The target was D-aminoacyl-tRNA deacylase from the Terrabacteria group.

Target sequence: MRIVVQKVSQASVMIDADENQPETLEFNNLAEDERSINHGFVLLVGVEDADTDADVAWAAKKIAHMRIFEDDLGKMNRSILDVHGSILSISQFTVYANVKRGNRPSFTEAGSPEHAEKLWKQFNATLTKEYGIDVKTGIFASHMHVSLNNDGPVTIIVDSAIMRG

Starting minibinder sequence: SKDAYTMDIEFNPKDGSAVVVIEGKNNMVLLRVAAQIMKAALAMGYDVEPAESYDKEKKLHKIEINMEPADDN

Co-folded model of the target and the binder:
Amino acid sequence: MRIVVQKVSQASVMIDADENQPETLEFNNLAEDERSINHGFVLLVGVEDADTDADVAWAAKKIAHMRIFEDDLGKMNRSILDVHGSILSISQFTVYANVKRGNRPSFTEAGSPEHAEKLWKQFNATLTKEYGIDVKTGIFASHMHVSLNNDGPVTIIVDSAIMRG
Amino acid sequence: SKDAYTMDIEFNPKDGSAVVVIEGKNNMVLLRVAAQIMKAALAMGYDVEPAESYDKEKKLHKIEINMEPADDN
């Protein structure tokens, strides 16, 4: 699981309506605070076929505890928990390598898209349930328009493959 | 803030390709963000093709990142 972390002072998401994806049709009719955050993270979440529940748990723990917010002395000593930050979670780097590699649809196994969506939703739920973080989401595999105010030049990659050694 | 930027993400579910377009006033911010996006995409098994431009009417820098799943060699 690979995550691009963008520290923000504000962010929002809008989604193009797609009749083939019914959850998109009313997304922009949500209240603005359901599609936006103040200070916190925009996460660009990539899930790969090799990822498991362990990758999700490790990545969520890393996101919750990483110290990249300034303390009163201007040092990076605070986590998103310490500053009561919010998360806008975007599924972006979803690998459809199985679609590209095979001309045969697999209906007997969880396909790469189903696996990726499941783990992305599990990652979001872990941040909320285990860490008490306010998490807003886009829609998996939709056309998304993210607007954000970068809060300094902090852009970081979190990669769970290092956990697997 | 002049460090603000927008990101448009278009995903093609049929072939797994994506286009990410970032646009903003500070080109150094865009270049740093684009570098991290491309690094993550390469590590996920994508081929990446960046294209830089400048919109004179909006006075905005633009980086378009075309991402396609790489074939196995």

All structures and mutational effects described here were predicted by computation, and none was measured experimentally.

## Variant 1: positions 29 and 37

Mutating binder Val29 to Lys and Ile37 to Val was predicted to be a large loss for binding, and the starting sequence remained the working design. No reliable complex was obtained. Both residues lay on the first helix, where Val29 had only grazed target Asn150 but Ile37 had rested against Leu44 and Phe93. The smaller valine may have underfilled this hydrophobic patch, although the new lysine could also have been responsible.

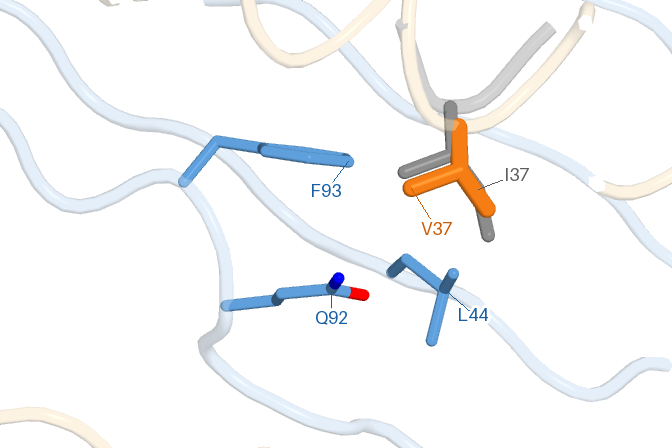
Ile37 to Val, overlaid on the earlier pose near target Leu44, Gln92 and Phe93, with the old side chain gray, the new one orange and target residues blue. Dashes in these pictures mark polar contacts in a single prediction; a bond that most other predictions lack is treated as absent in the text.

## Variant 2: positions 4 and 10

With Ala4 to Asp and Glu10 to Asp, the binder likely ranked far below the working design, and both mutations were dropped. On the binder's first strand, Ala4 had contacted target Asn149 and Glu10 had lain against His143. The variant could not be placed with confidence. Aspartate has a low preference for β-strands, so either mutation may have unsettled this segment, which paired with a strand of the target.

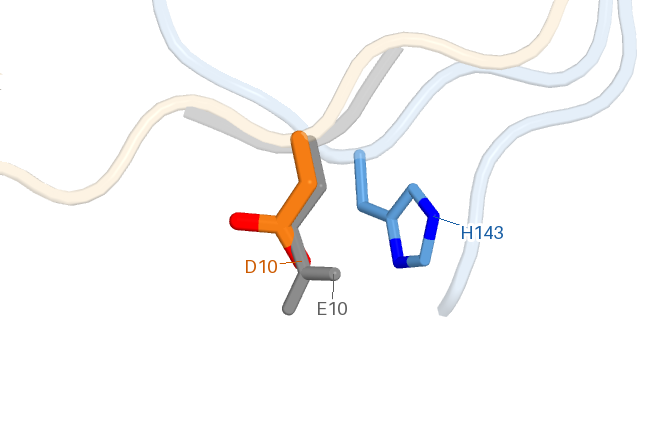
Glu10 to Asp, overlaid on the earlier pose beside target His143.

## Variant 3: positions 7 and 39

The variant combining Met7 to Val and Lys39 to Arg was expected to bind less avidly than the working design and was discarded. Met7 had hydrogen-bonded through its backbone to target Val146 while its side chain reached Leu44, and helical Lys39 had lain against Ile157. Valine suits a strand but lacks the reach of methionine. Without a dependable pose, this explanation remained tentative.

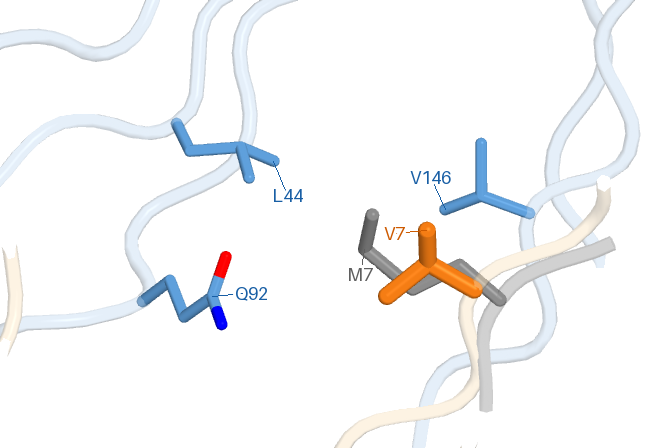
Met7 to Val, overlaid on the earlier pose near target Leu44, Gln92 and Val146.

## Variant 4: positions 36 and 67

Upon mutation of Gln36 to Asp and Met67 to Gln, the modelled complex formed about as readily as before, and the working design was unchanged. Helical Asp36 preserved the contact with target Thr155. On the fourth strand, Gln67 exchanged methionine's packing against target Phe93 for a hydrogen bond to Gln92. Binder Tyr46 also gained target Val95 as binder Pro69 left Lys100, so gains and losses may have cancelled.

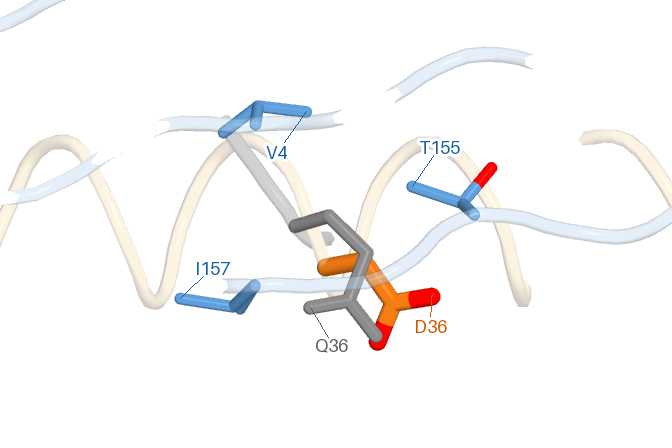
Gln36 to Asp, with target Val4, Thr155 and Ile157.

## Variant 5: positions 44 and 67

Met44 to Leu together with Met67 to Leu was predicted to be affinity-neutral and was not retained. From the first helix, Met44 had spanned target Arg2, Gly46, Val47, Glu48 and Phe93. Leucine kept only Glu48 and Phe93, while Leu67 maintained its own contact with Phe93. The pose shifted, and binder Tyr5 lost its backbone pairing with target Leu148 as binder Phe11 gained a backbone hydrogen bond to His143. Preserving hydrophobic cover over Phe93 may have made the pair tolerable.

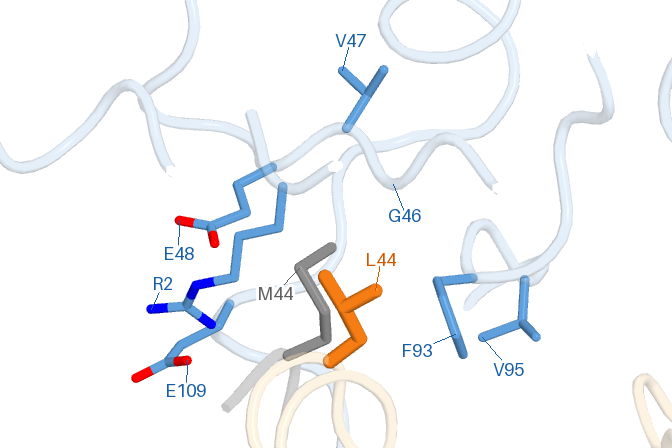
Met44 to Leu, with target Arg2, Gly46, Val47, Glu48 and Phe93.

## Variant 6: position 10

Glu10 to Gln was a predicted gain for binding, and this variant became the working design. Glutamine lay against target His143 just as glutamate had, and the only added contact was a distant one, between binder Asp72 and target Lys100. The contacts therefore offered little explanation. A neutral side chain of the same length may simply have suited this strand position better than an acidic one.

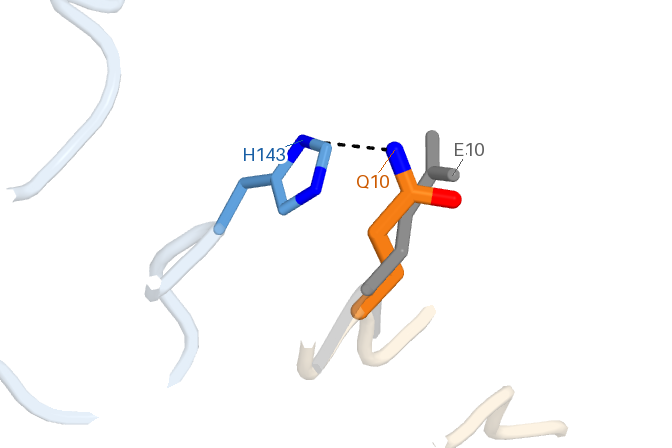
Glu10 to Gln, beside target His143.

## Variant 7: positions 8 and 44

With Asp8 to Glu and Met44 to Gly, the binder likely ranked below the working design, and neither mutation was kept. Glu8 moved the side-chain hydrogen bond from target His145 to His143. Gly44 gave up methionine's packing against target Arg2, Gly46, Val47 and Phe93, and binder Ala41 and Met67 also lost Phe93. Uncovering this aromatic ring seemed the likelier cause, though the mutations were not separated.

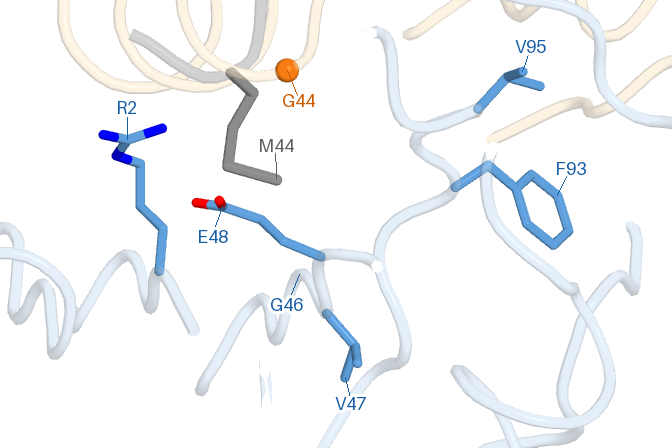
Met44 to Gly, with target Arg2, Gly46, Val47 and Phe93.

## Variant 8: positions 11 and 29

The variant carrying Phe11 to Tyr and Val29 to Leu was expected to bind more avidly and replaced the working design. Tyr11 kept the contact with target Ala141 and extended to Thr94, while the longer Leu29 settled against Asn150. Binder Asp3 gained backbone pairing with that same asparagine. These additions apparently outweighed the contacts lost by binder Ala4, Thr6 and Asp8, but neither mutation could be credited alone.

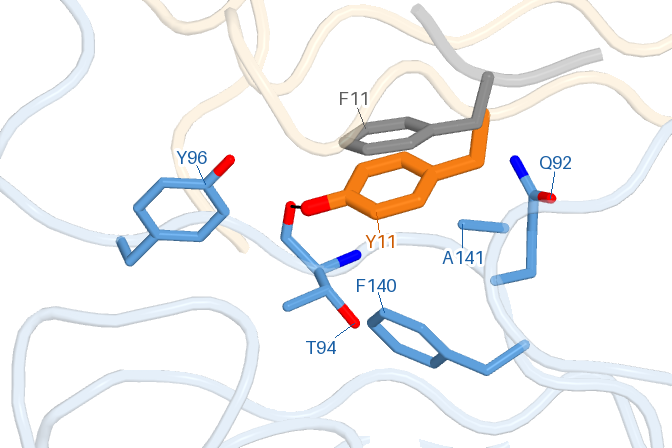
Phe11 to Tyr, with target Thr94, Tyr96, Phe140 and Ala141.

## Variant 9: position 6

Upon mutation of Thr6 to Ala, the complex was predicted to form far less readily, so threonine was retained. Thr6 had only brushed target Val146, Ser147 and Leu148, and alanine still brushed Val146, a difference too small to explain the result. Because β-branched residues favor extended backbones, threonine may have served mainly to hold the binder's first strand in shape.

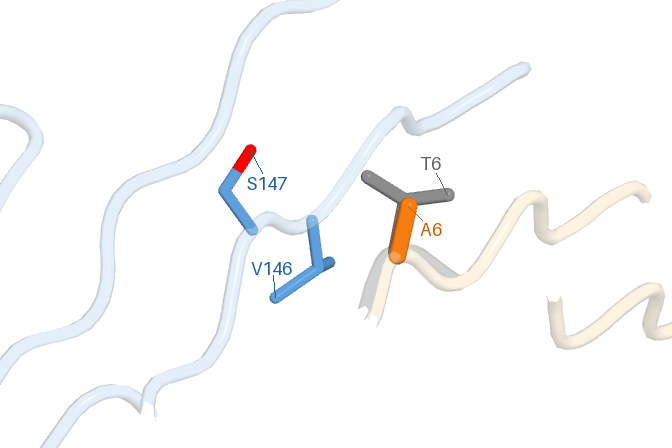
Thr6 to Ala, with target Val146 and Ser147.

## Variant 10: positions 29 and 44

Leu29 to Thr with Met44 to Tyr sharply reduced the predicted affinity, and the pair was rejected. Thr29 largely withdrew from target Asn150. Tyr44 kept most of methionine's neighbors, apart from Val47, and added hydrogen bonds to the backbone of target Arg2 and Gly46. These bonds did not rescue the variant. The rigid ring may have fitted poorly, or threonine may have weakened the helix and its packing.

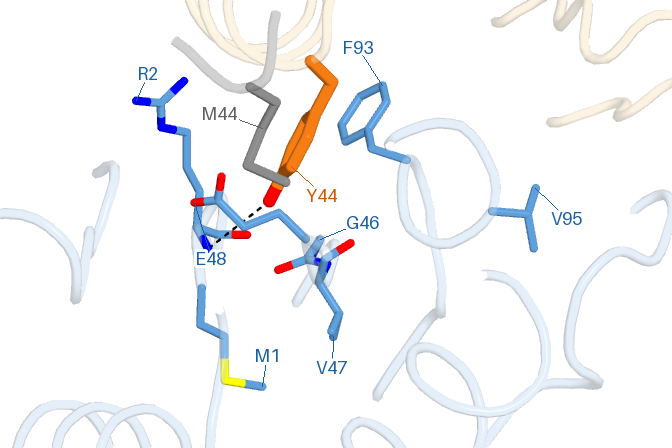
Met44 to Tyr, with target Arg2, Gly46, Val47, Glu48 and Phe93.

## Variant 11: positions 3 and 72

Asp3 to Asn and Asp72 to Glu together were a computed gain for binding, and both entered the working design. Asn3 kept the backbone pairing with target Asn150 and added packing and a further hydrogen bond to its backbone, plausibly because an amide can donate where a carboxylate cannot. Binder Tyr5 also engaged Asn150. At the other terminus, Asp72 had barely reached target Asn103, whereas the longer glutamate lay against the basic Lys100 and Arg101. Either end could have supplied the benefit.

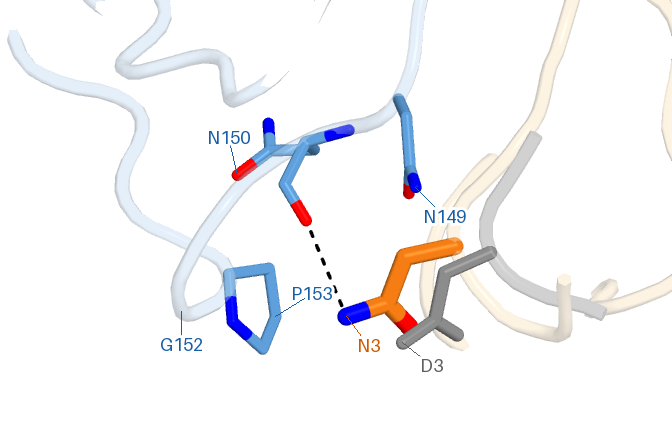
Asp3 to Asn, with target Asn149, Asn150, Gly152 and Pro153.

## Variant 12: positions 5 and 72

With Tyr5 to Asn and Glu72 to Arg, the binder likely fell far below the working design, which was kept. No credible pose emerged. Tyr5 had paired with the backbone of target Leu148, packed against Leu148 and Asn150, and hydrogen-bonded to Gln6 and Asn150. Asparagine could hardly have covered the same surface, and Arg72 may also have been repelled by target Lys100 and Arg101.

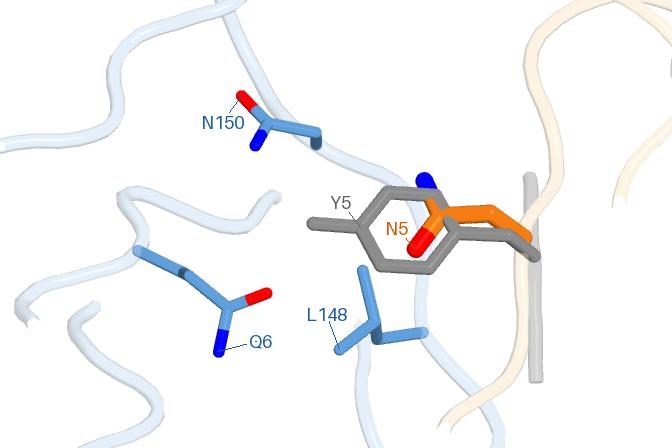
Tyr5 to Asn, overlaid on the earlier pose near target Gln6, Leu148 and Asn150.

## Variant 13: positions 5 and 11

The variant with Tyr5 to Lys and Tyr11 to Ile was expected to bind far less avidly and was set aside. Its placement was again uncertain. Lysine removed the ring beside target Leu148, while isoleucine removed a ring that had contacted target Thr94, Phe140 and Ala141, along with the hydroxyl able to bond to the Thr94 backbone. The first strand thus probably lost an anchor at each end.

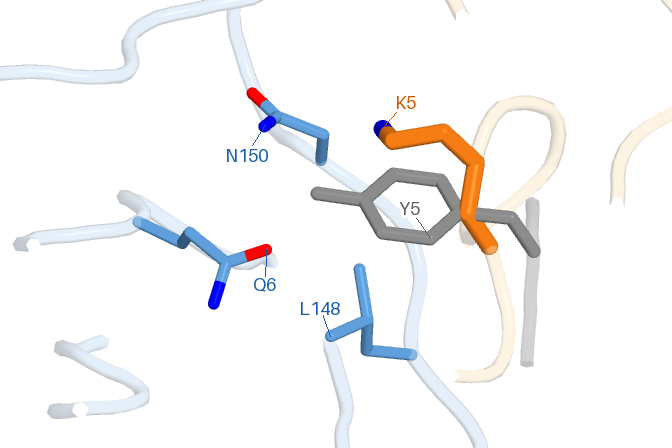
Tyr5 to Lys, overlaid on the earlier pose near target Gln6, Leu148 and Asn150.

## Variant 14: position 40

After mutation of Ala40 to Gly, the modelled complex formed much less readily, and alanine stayed. Ala40 had made only light contact with target Arg2, Val4, Phe93 and Ile157, and glycine merely skimmed Arg2 and Gln92. The pose shifted, however, and binder Asn3 and Tyr5 lost side-chain hydrogen bonds to target Asn150. The methyl group may have acted as a spacer, or glycine may have loosened the helix.

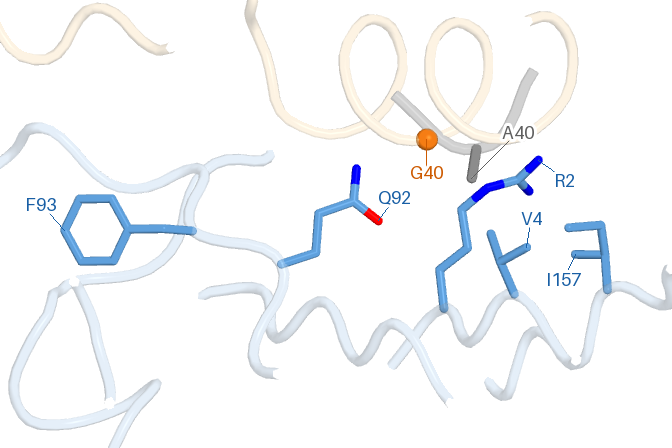
Ala40 to Gly, with target Arg2, Val4, Gln92, Phe93 and Ile157.

## Variant 15: position 9

Ile9 to Asp was predicted to be strongly affinity-reducing and was not adopted. Isoleucine had packed against target Ile90, Gln92 and Met144. Aspartate kept the backbone pairing with Met144 and hydrogen-bonded to Gln92 but lost Ile90, while binder Asn3 and Tyr5 again lost hydrogen bonds to target Asn150. Placing a charge in this largely hydrophobic site probably cost more than the new bond returned.

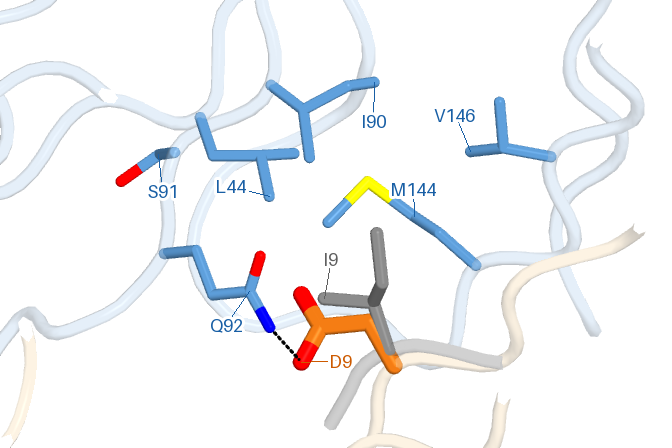
Ile9 to Asp, with target Leu44, Ile90, Gln92 and Met144.

## Variant 16: positions 5 and 8

Tyr5 to Gly with Asp8 to Glu was a large predicted loss for binding and was discarded. The binder's strand slipped along the target: Gly5 paired with Asn150 instead of Leu148, binder Met7 took over Leu148, and binder Asn3 lost Asn150. Glu8 bonded to target Ser147, whereas aspartate had bonded to His143. The tyrosine ring may therefore have helped fix the strand register, although it was never mutated alone.

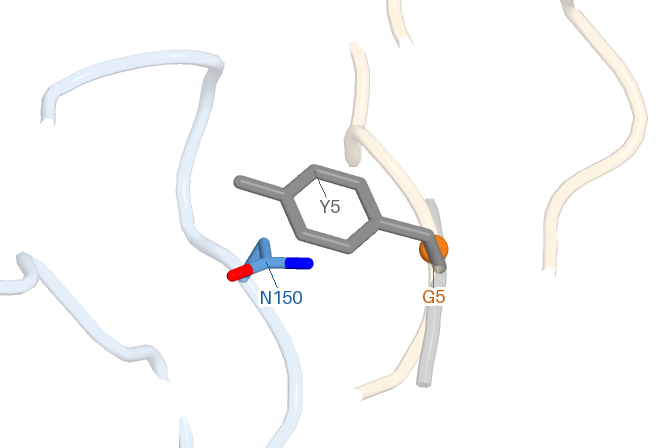
Tyr5 to Gly, with the old binder overlaid on the new pose beside target Asn150.

## The resulting design and the target's preferences

Variant 11 was the best design overall. It carried Asp3 to Asn, Glu10 to Gln, Phe11 to Tyr, Val29 to Leu and Asp72 to Glu, had a confidently modelled interface, and was predicted to bind far better than the starting design.

Final sequence: SKNAYTMDIQYNPKDGSAVVVIEGKNNMLLLRVAAQIMKAALAMGYDVEPAESYDKEKKLHKIEINMEPADEN

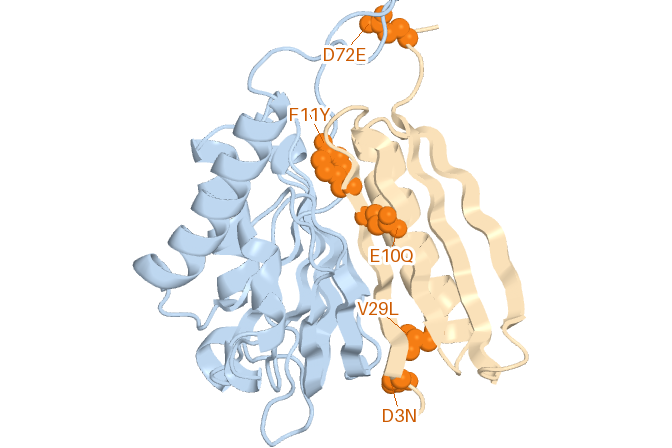
The final complex, with the target pale blue, the binder pale orange and side chains differing from the start shown as orange spheres.

The predictions favored a binder strand paired, through positions 3, 5, 7 and 9, with the target's backbone from Asn150 to Met144. Its preferred side chains were tyrosines at 5 and 11, threonine at 6, hydrophobic methionine and isoleucine at 7 and 9, and neutral amides at 3 and 10. On the helix, they favored leucine at 29, isoleucine at 37, alanine at 40 and methionine or leucine at 44, the last covering target Phe93. Glutamate at 72 suited target Lys100 and Arg101, while positions 36 and 67 appeared more tolerant.

The clearest changes to avoid, each tested alone, were alanine at 6, aspartate at 9 and glycine at 40. Paired mutations also argued against replacing Tyr5, putting glycine or tyrosine at 44, or placing a positive charge at 72. Overall, the predictions favored preserving strand register and hydrophobic packing over trading them for new hydrogen bonds.